Fitting a nanobody to a tryptophan-bearing site on phosphoglycerate kinase

A tryptophan sits on a strand one place from the end of the target chain, with a second tryptophan right after it. Around this pair lie tyrosines, phenylalanines and an acidic loop. The target is listed as phosphoglycerate kinase, though the sequence may cover only one domain, and the binder is a 120-residue nanobody.

Target sequence: MGLDMYAYATADTFDAEVDFIPKTAAEIAYWRKHPNLHGWMEKLYYAKGGHDIDFNCANVALTVEDLDRLEADIRAKALPFTEGFFFGESDGSEVEGDLAFIVAARAAIVEGKTVFYTAWW

Starting nanobody: QVQLQESGGGLVQPGGSLRLSCAASGSTVPINPRGWYRQAPGKQREQVATIDLDGGAEYADSVKGRFTISRDNAKNTVYLQMNSLKPEDTAVYYCNARYKNYNGLPRKSWGQGTQVTVSS

Predicted structure:
């Protein structure tokens, strides 16, 4: 048990970039216990006005601009150090998977889909 | 649809004890009661205790050593044993649960809250 992390793509459209509820989505990435990525997503979520108090089972959309910043932070090894009781730790082995997510996410956006992140902890 | 049924709140004197229960029901998908939060008048809701399915538990510093969270997985229920209660513990206590909906997407649900009042 612990931090499970998901990225999805959905054909649904929303008026907001946080706290929306998609009807359907396809999983495009999965991580387990990568808290520094989760912390990056949490900062994005609250910067977009997210209301969930612990950022658990809450959705945040990623735009092309968000993906550009995320890719730069991944490549610079600049994901924020993040801790949580259930989160484990990021150990640097995740970079290849993180970049694969960026590729998949950009492709989904080209197809006209919304990419979003959520967690389960 | 997921429903959380909370019980065990009430009025108690300082130093007393209460045991809260939160049972999850009303869904064909697995439901994981997760933890307890509280909100005192004029304050933001805060975490009190969280528990995973294996029994690993985390507590707010203000309740460590006095409160114990536990779960009964067969009953889909989490409990909060509150000992050595103080006036500062007065609040509405909420439980939450997580579940994955029909399409496998993570969702979270809250109980209606139960009042705990610690007063001489």
């Amino acid at each position: 048990m612990g931090l499970d992390m998901y990225a999805y793509a959905t054909a649904d459209t929303f008026d907001a970039e946080v706290d929306f509820i998609p009807k359907t989505a396809a999983e495009i990435a999965y991580w387990r216990k990568h808290p520094n990525l989760h912390g990056w997503m949490e900062k994005l979520y609250y910067a977009k006005g997210g209301h969930d108090i612990d950022f658990n089972c809450a959705n945040v959309a990623l735009t092309v601009e968000d993906l550009d910043r995320l890719e730069a932070d991944i490549r610079a090894k600049a994901l924020p150090f993040t801790e949580g009781f259930f989160f484990g730790e990021s150990d640097g082995s995740e970079v290849e998977g993180d970049l694969a997510f960026i590729v998949a996410a950009r492709a989904a956006i080209v197809e006209g889909k919304t990419v979003f992140y959520t967690a389960w902890w | 649809q997921v429903q959380l049924q909370e019980s065990g709140g009430g009025l108690v004197q300082p130093g007393g004890s209460l045991r809260l229960s939160c049972a999850a029901s009303g869904s064909t998908v697995p439901i994981n009661p997760r933890g307890w939060y509280r909100q005192a008048p004029g304050k933001q809701r805060e975490q009190v205790a969280t528990i995973d399915l294996d029994g690993g538990a985390e507590y707010a510093d203000s309740v460590k050593g006095r409160f114990t969270i536990s779960r009964d997985n067969a009953k889909n229920t989490v409990y909060l044993q509150m000992n050595s209660l103080k006036p500062e513990d007065t609040a509405v206590y909420y439980c939450n649960a997580r579940y994955k909906n029909y399409n496998g997407l993570p969702r979270k649900s809250w109980g209606q809250g139960t009042q705990v009042t610690v007063s001489s």

Every structure and binding outcome here is a prediction, with no affinity measurement behind it. Residues are numbered sequentially along each chain, not by an antibody scheme.

Of the nanobody's three binding loops, CDR1 and CDR2 start out near the target's Met1, Phe85, Phe86 and Trp121. CDR3 lies across target Trp120 and reaches both the Ile21 to Ala25 loop and the acidic loop. Each step mutates the parent sequence, meaning the best design so far, and mutations are carried forward only when computed binding improves.

Step 1 is R34E+L53Y+K100S. In the binder, Arg34 touches target Phe86 and hydrogen-bonds to the Trp121 backbone, while Leu53 meets target Met1 and Lys100 meets target Trp120. Computed binding drops sharply. The variant has no reliable placement on the target. Reversing the charge at position 34 is a plausible cause, but the mutations cannot be separated.

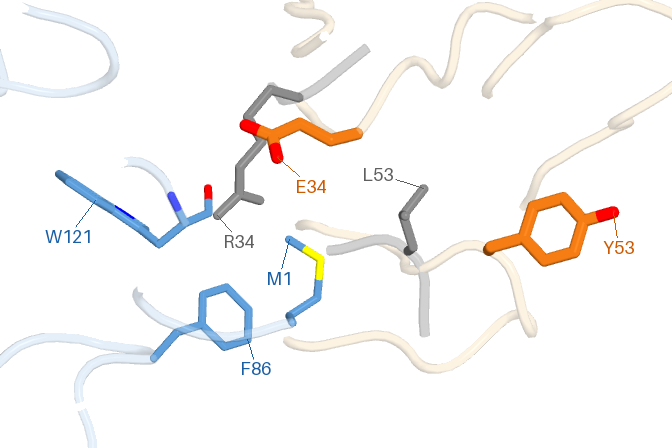
R34E and L53Y near target Met1, Phe86 and Trp121, with old side chains gray, new ones orange and target residues blue. Only one of the repeated predictions is pictured each time, with dashes for its possible hydrogen bonds; only those that persist from model to model count as bonds in the text.

Step 2, R34M, changes only that CDR1 arginine beside target Phe86 and Trp121. It is predicted to impair binding severely. Methionine makes no lasting contact, and new contacts elsewhere do not compensate. It is long but lacks arginine's charged, hydrogen-bonding tip, which this pose probably depends on.

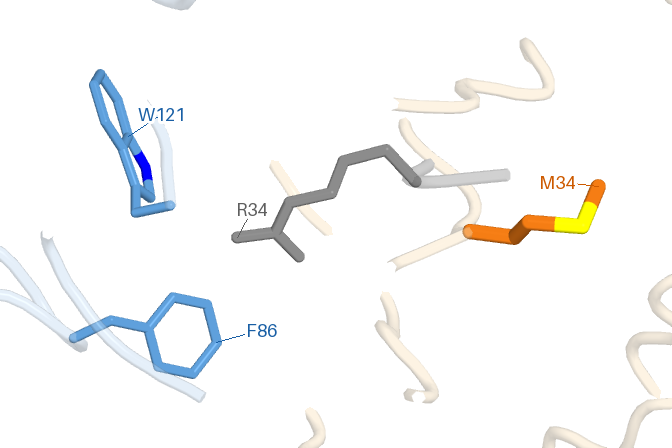
R34M beside target Phe86 and Trp121.

Step 3 is P106V, at a CDR3 proline nestled among target Tyr8, Cys57, Thr118 and Trp120. The modelled interaction stays about the same, so proline remains. Valine trades Tyr8 for Tyr6 and keeps the other neighbours, suggesting that one small nonpolar residue can stand in for another here.

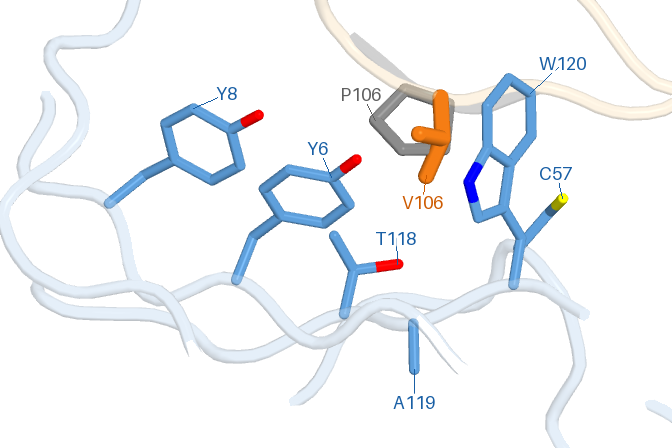
P106V among target Tyr6, Tyr8, Cys57, Thr118 and Trp120.

Step 4 combines T50V+D54L+K100W+K108R. Binder Thr50 touches target Phe86, binder Asp54 has no steady partner, and Lys100 lies against target Trp120. Binder Lys108 forms salt bridges with target Asp52 and Asp54 and bonds to the target's Asn56 backbone. Computed binding goes down. Arg108 keeps the bridges and Trp100 adds target Tyr6, but binder Pro106 and Arg107 lose target Cys57 and Ile21, respectively. The bulkier side chains may unsettle CDR3.

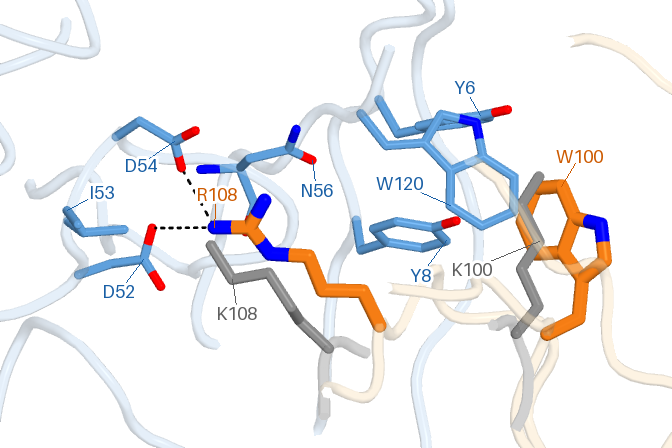
K108R and K100W with target Tyr6, Asp52, Asp54, Asn56 and Trp120.

In step 5, K100E reverses the charge of the lysine lying against target Trp120. The change is predicted to be harmful. Glutamate still touches the ring, while binder Arg107 loses target Ile21. A positive side chain may be the better match for an electron-rich ring on an acidic target.

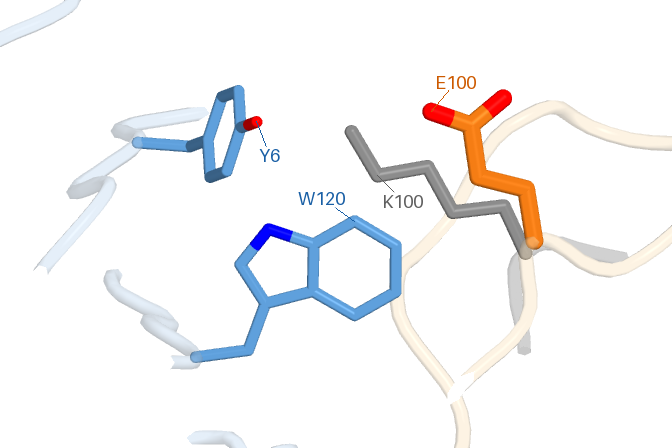
K100E next to target Tyr6 and Trp120.

Step 6 is G56S+R98I+Y99A+L105F. Binder Gly56 and Tyr99 only graze the target. Arg98 rests on target Trp120 and bonds to the Trp121 backbone, and Leu105 touches target Tyr8, Pro22 and Ala25. The modelled interaction gets far weaker, with no dependable pose. Isoleucine cannot replace the arginine's hydrogen bond, which is one possible explanation.

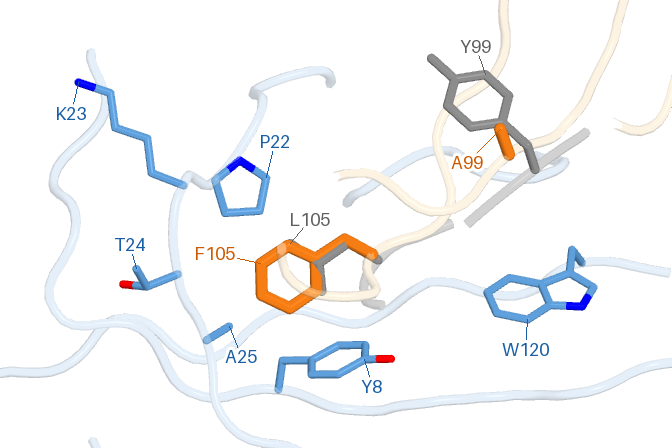
L105F and Y99A with target Tyr8, Pro22 to Ala25 and Trp120.

Step 7 makes R34K+G104R+L105R+R107N. Besides Arg34 at target Phe86 and Trp121, this alters a CDR3 stretch where Gly104 brushes target Tyr8, Leu105 meets Tyr8, Pro22 and Ala25, and Arg107 meets Ile21. Computed binding falls steeply. No trustworthy complex emerges, so the cause is uncertain, though a charge at position 105 may suit its largely nonpolar surroundings poorly.

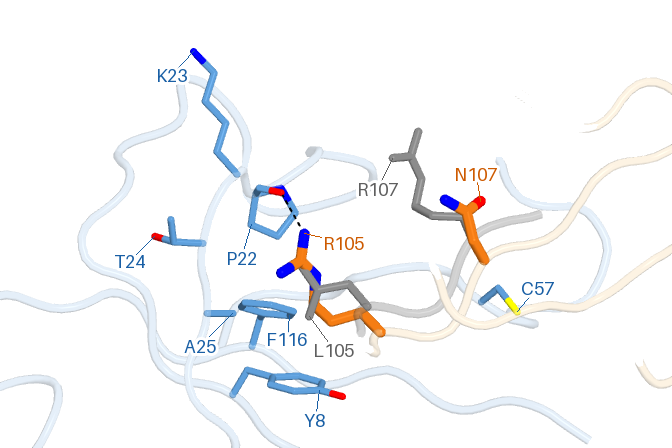
L105R and R107N near target Tyr8, Pro22 to Ala25, Cys57 and Phe116.

Step 8, D52G, removes a CDR2 side chain that leans on target Met1 and Phe86. Computed binding goes up, and this becomes the parent sequence. Glycine hardly reaches either residue, and the gains appear in CDR3. Binder Tyr102 bonds to the target's Lys23 backbone, the Gly104 backbone bonds to target Tyr8, and Leu105 adds target Phe116, although Pro106 loses Cys57. The extra room may let the nanobody settle differently in this pose.

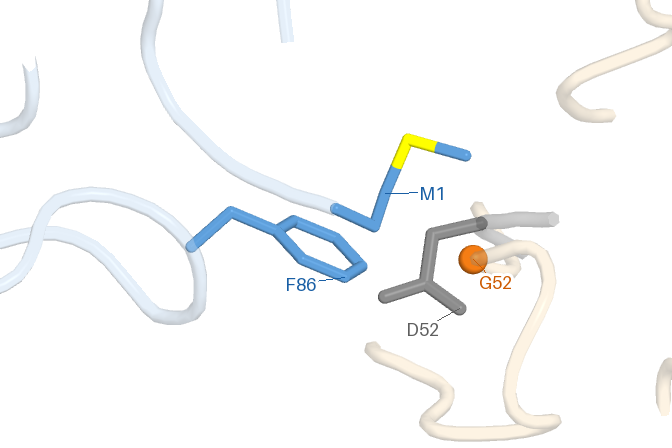
D52G beside target Met1 and Phe86.

Step 9 is G52A+G56Y+L105M. The two binder glycines skim the target's Met1, Phe85 and Phe86 patch, while Leu105 touches target Tyr8, Pro22, Ala25 and Phe116. Together the mutations are predicted to impair binding. Ala52 and Tyr56 engage the patch more fully, but Met105 loses Ala25 and Phe116, and binder Thr50 loses Phe86. Those losses may outweigh the added packing.

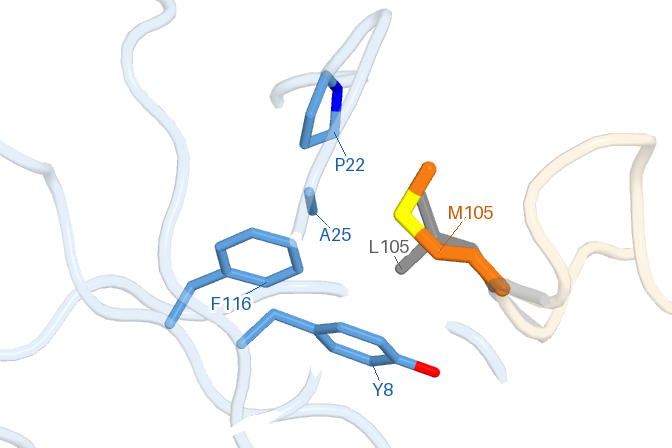
L105M among target Tyr8, Pro22, Ala25 and Phe116.

Step 10 brings P33Y+K100R+L105F+P106L. Binder Pro33 has no steady contact, and Lys100 touches target Trp120 and by now bonds to Tyr6. Leu105 sits as just described, with Pro106 against target Tyr6, Tyr8, Thr118 and Trp120. The modelled interaction gets stronger, and all four mutations enter the parent sequence.

Tyr33 reaches target Met1 and Trp120, and Arg100 keeps the lysine's partners. Phe105 lies along target Pro22 to Ala25, while Leu106 gives up Tyr8 and adds Cys57 and Ala119. The pose shifts, bringing binder Asn32 to target Trp120 and framework Gln47 to target Phe85 and Trp121. Binder Arg34 loses its hydrogen bond, and binder Tyr37 leaves the acidic loop. Larger side chains probably cover the site better, but no single mutation can take the credit.

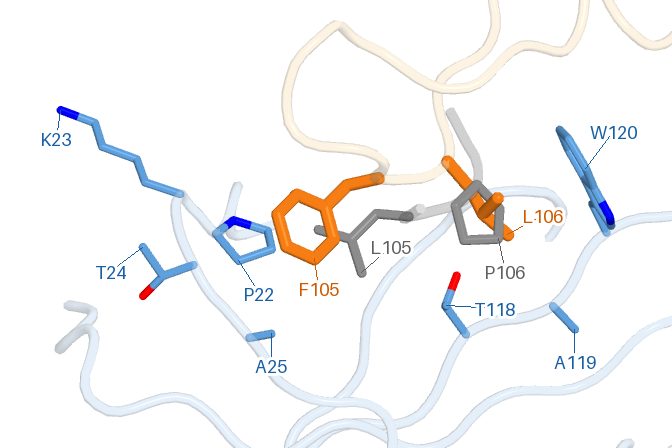
P106L and L105F with target Pro22 to Ala25 and Thr118 to Trp120.

Step 11, Y99F, takes the hydroxyl off a CDR3 tyrosine at the fringe of target Trp120. It is predicted to be harmless but brings no gain, so tyrosine stays. Phenylalanine is equally peripheral, which suggests the hydroxyl contributes little.

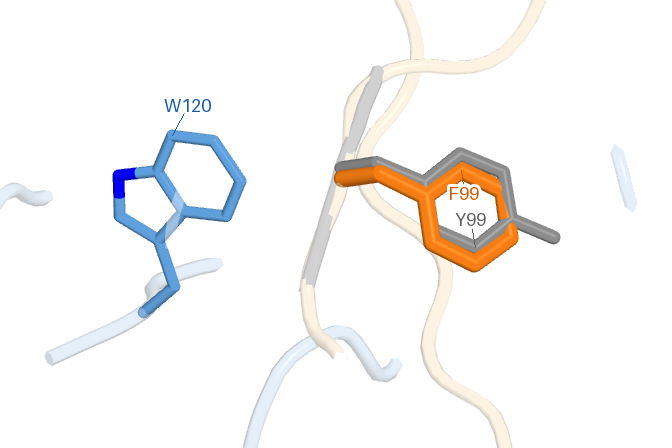
Y99F near target Trp120.

Step 12 is N32W+N103W+F105Y. Binder Asn32 touches target Trp120, Asn103 grazes target Lys23, and Phe105 covers target Pro22 to Ala25. Computed binding goes down a long way. Yet Trp32 retains its partner, Trp103 rests against Lys23, and Tyr105 adds a hydrogen bond to the Ala25 backbone. The contacts do not explain the loss.

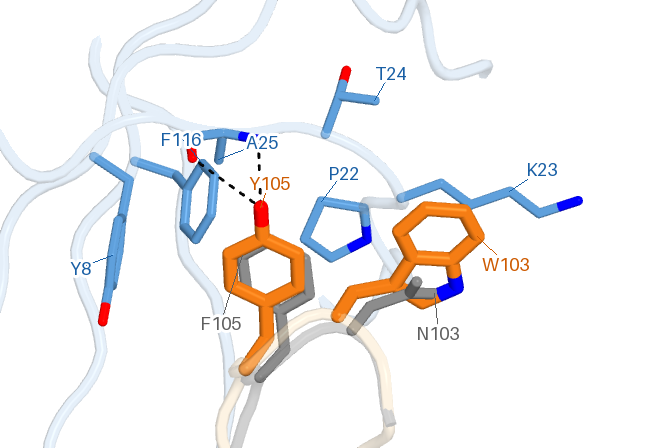
F105Y and N103W with target Tyr8, Pro22 to Ala25 and Phe116.

Step 13 applies Y33V+E58L+L106W+R107F. Binder Tyr33 spans target Met1 and Trp120, and Glu58 meets target Met1 and Phe86. Leu106 sits among target Tyr6, Cys57 and Thr118 to Trp120, while Arg107 brushes Ile21 and Cys57. The set is predicted to be very harmful, leaving no convincing pose. Tryptophan may be too large for position 106, or valine too short for position 33.

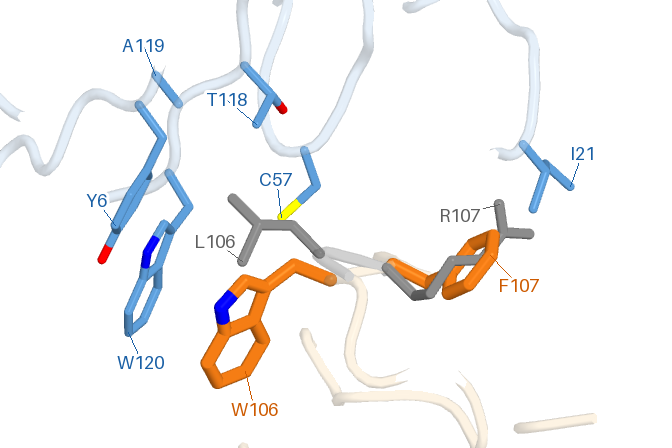
L106W and R107F with target Tyr6, Ile21, Cys57 and Thr118 to Trp120.

Step 14, R98E+R100S+R107M, replaces three CDR3 arginines. Arg98 and Arg100 both touch target Trp120 and bond to the Trp121 backbone and Tyr6, respectively, while Arg107 is marginal. The modelled interaction becomes much weaker. No reliable complex remains to inspect, but the result fits a need for positive, hydrogen-bonding side chains around the tryptophans.

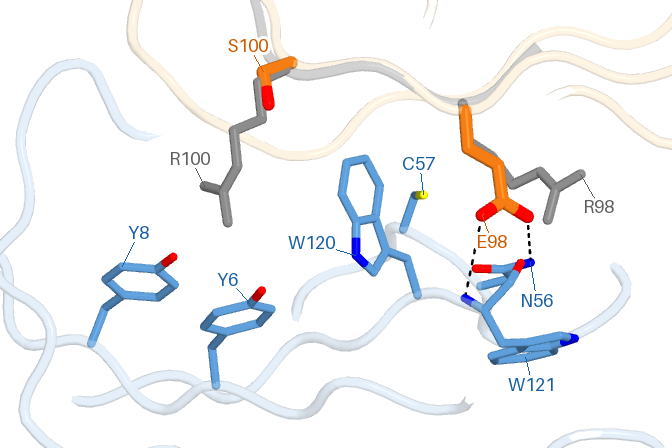
R98E and R100S near target Tyr6, Cys57, Trp120 and Trp121.

Step 15 is G52D+G56N+Y102E. Both CDR2 glycines lie just within reach of target Met1, and binder Tyr102 now has no stable partner. The combination is predicted to improve binding and becomes the parent sequence. Binder Asp52 rests against Met1, binder Asn56 only skims it, and Glu102 stays unengaged, so the contacts explain little. The aspartate removed in step 8 is back: either the shifted pose suits it better, or the other mutations outweigh its cost.

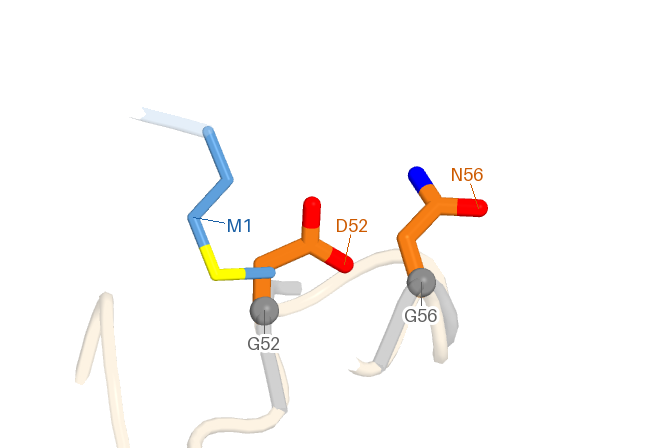
G52D and G56N beside target Met1.

Step 16 makes Y33P+D52R+K108Y. Binder Tyr33 and Asp52 touch target Met1, the tyrosine also meets Trp120, and Lys108 pairs with the target's Asp52 and Asp54. Computed binding plunges, and the variant cannot be placed with confidence. Tyrosine cannot form the lysine's salt bridges, a likely cost, although the other mutations may also contribute.

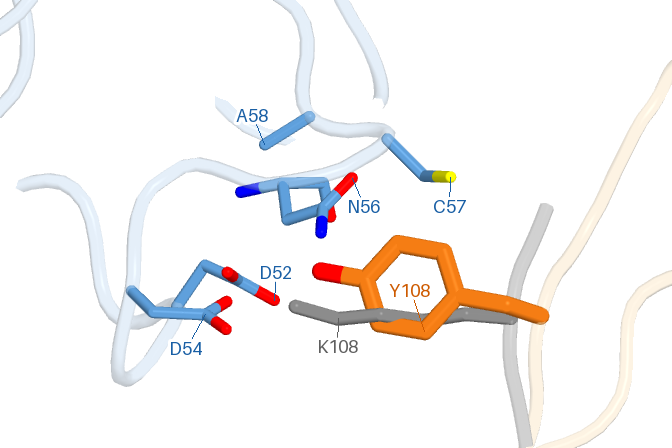
K108Y, with the variant laid onto the earlier design's pose, near target Asp52, Asp54, Asn56 and Cys57.

Step 17 is N32H+Y99W+R100L+E102Y. Binder Asn32 and Arg100 touch target Trp120, Tyr99 grazes it, and Glu102 has no steady contact. The arginine also bonds to target Tyr6. The modelled interaction weakens. His32 and Leu100 stay against Trp120, but the Tyr6 bond is gone. Losing that bond and the positive charge may be responsible, in line with step 5.

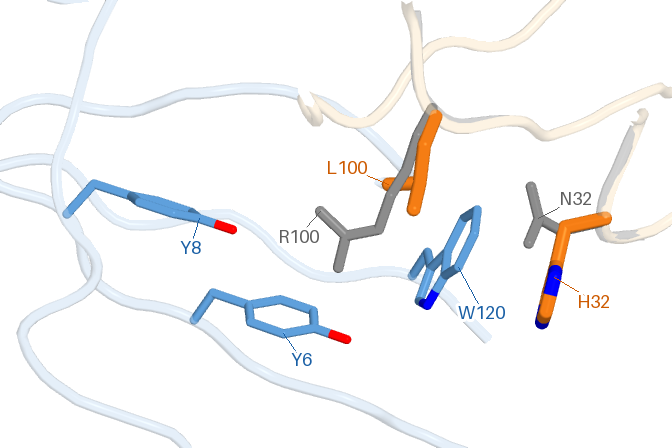
R100L and N32H with target Tyr6, Tyr8 and Trp120.

Step 18 is Y99W alone, at the edge of target Trp120. Computed binding is essentially unchanged, and the parent sequence is kept. Even this larger ring makes only glancing contact, so the loss in step 17 probably came from the other mutations.

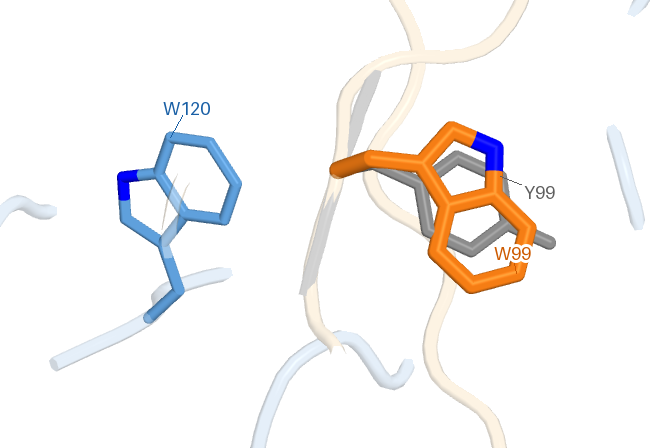
Y99W near target Trp120.

The best design is the one from step 15, with computed binding far stronger than at the start. It carries P33Y+G56N+K100R+Y102E+L105F+P106L, and its interface is predicted with confidence.

Final nanobody: QVQLQESGGGLVQPGGSLRLSCAASGSTVPINYRGWYRQAPGKQREQVATIDLDGNAEYADSVKGRFTISRDNAKNTVYLQMNSLKPEDTAVYYCNARYRNENGFLRKSWGQGTQVTVSS

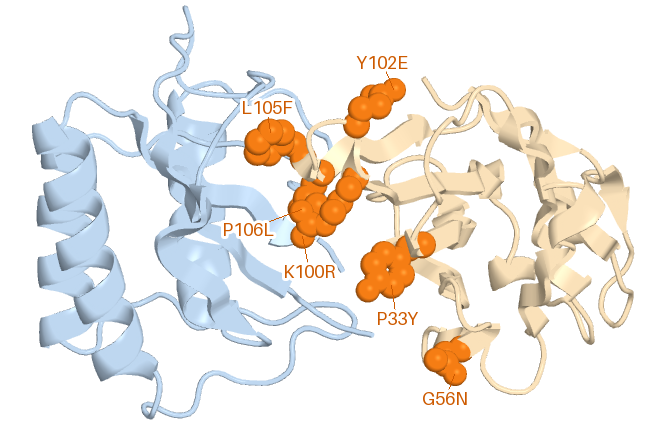
The final complex, with the target pale blue, the binder pale orange and side chains that differ from the start as orange spheres.

The predictions favor a binder that surrounds target Trp120, here with Asn32, Tyr33, Arg98, Arg100 and Leu106. Positive, hydrogen-bonding side chains suit binder positions 98 and 100, where they also reach the target's Trp121 backbone and Tyr6. An aromatic ring at 33 bridges to target Met1, a medium-sized nonpolar residue fits at 106, and phenylalanine at 105 covers the target's Pro22 to Ala25 loop, Tyr8 and Phe116. Lysine at 108 matches the acidic loop, while CDR2 and the framework cover target Met1, Ile53, Phe85 and Phe86. Most of these preferences are inferred from mutations made in groups.

The clearest things to avoid in these models are glutamate at binder position 100 and, in the starting pose, replacing Arg34. Combinations that remove Arg98 or the charge at 108, or that put arginine at 105 or tryptophan at 106, also fare badly, whereas position 99 accepts each aromatic ring tried. Extra bulk and new contacts alone do not ensure stronger computed binding, so each side chain has to be judged in the pose it belongs to.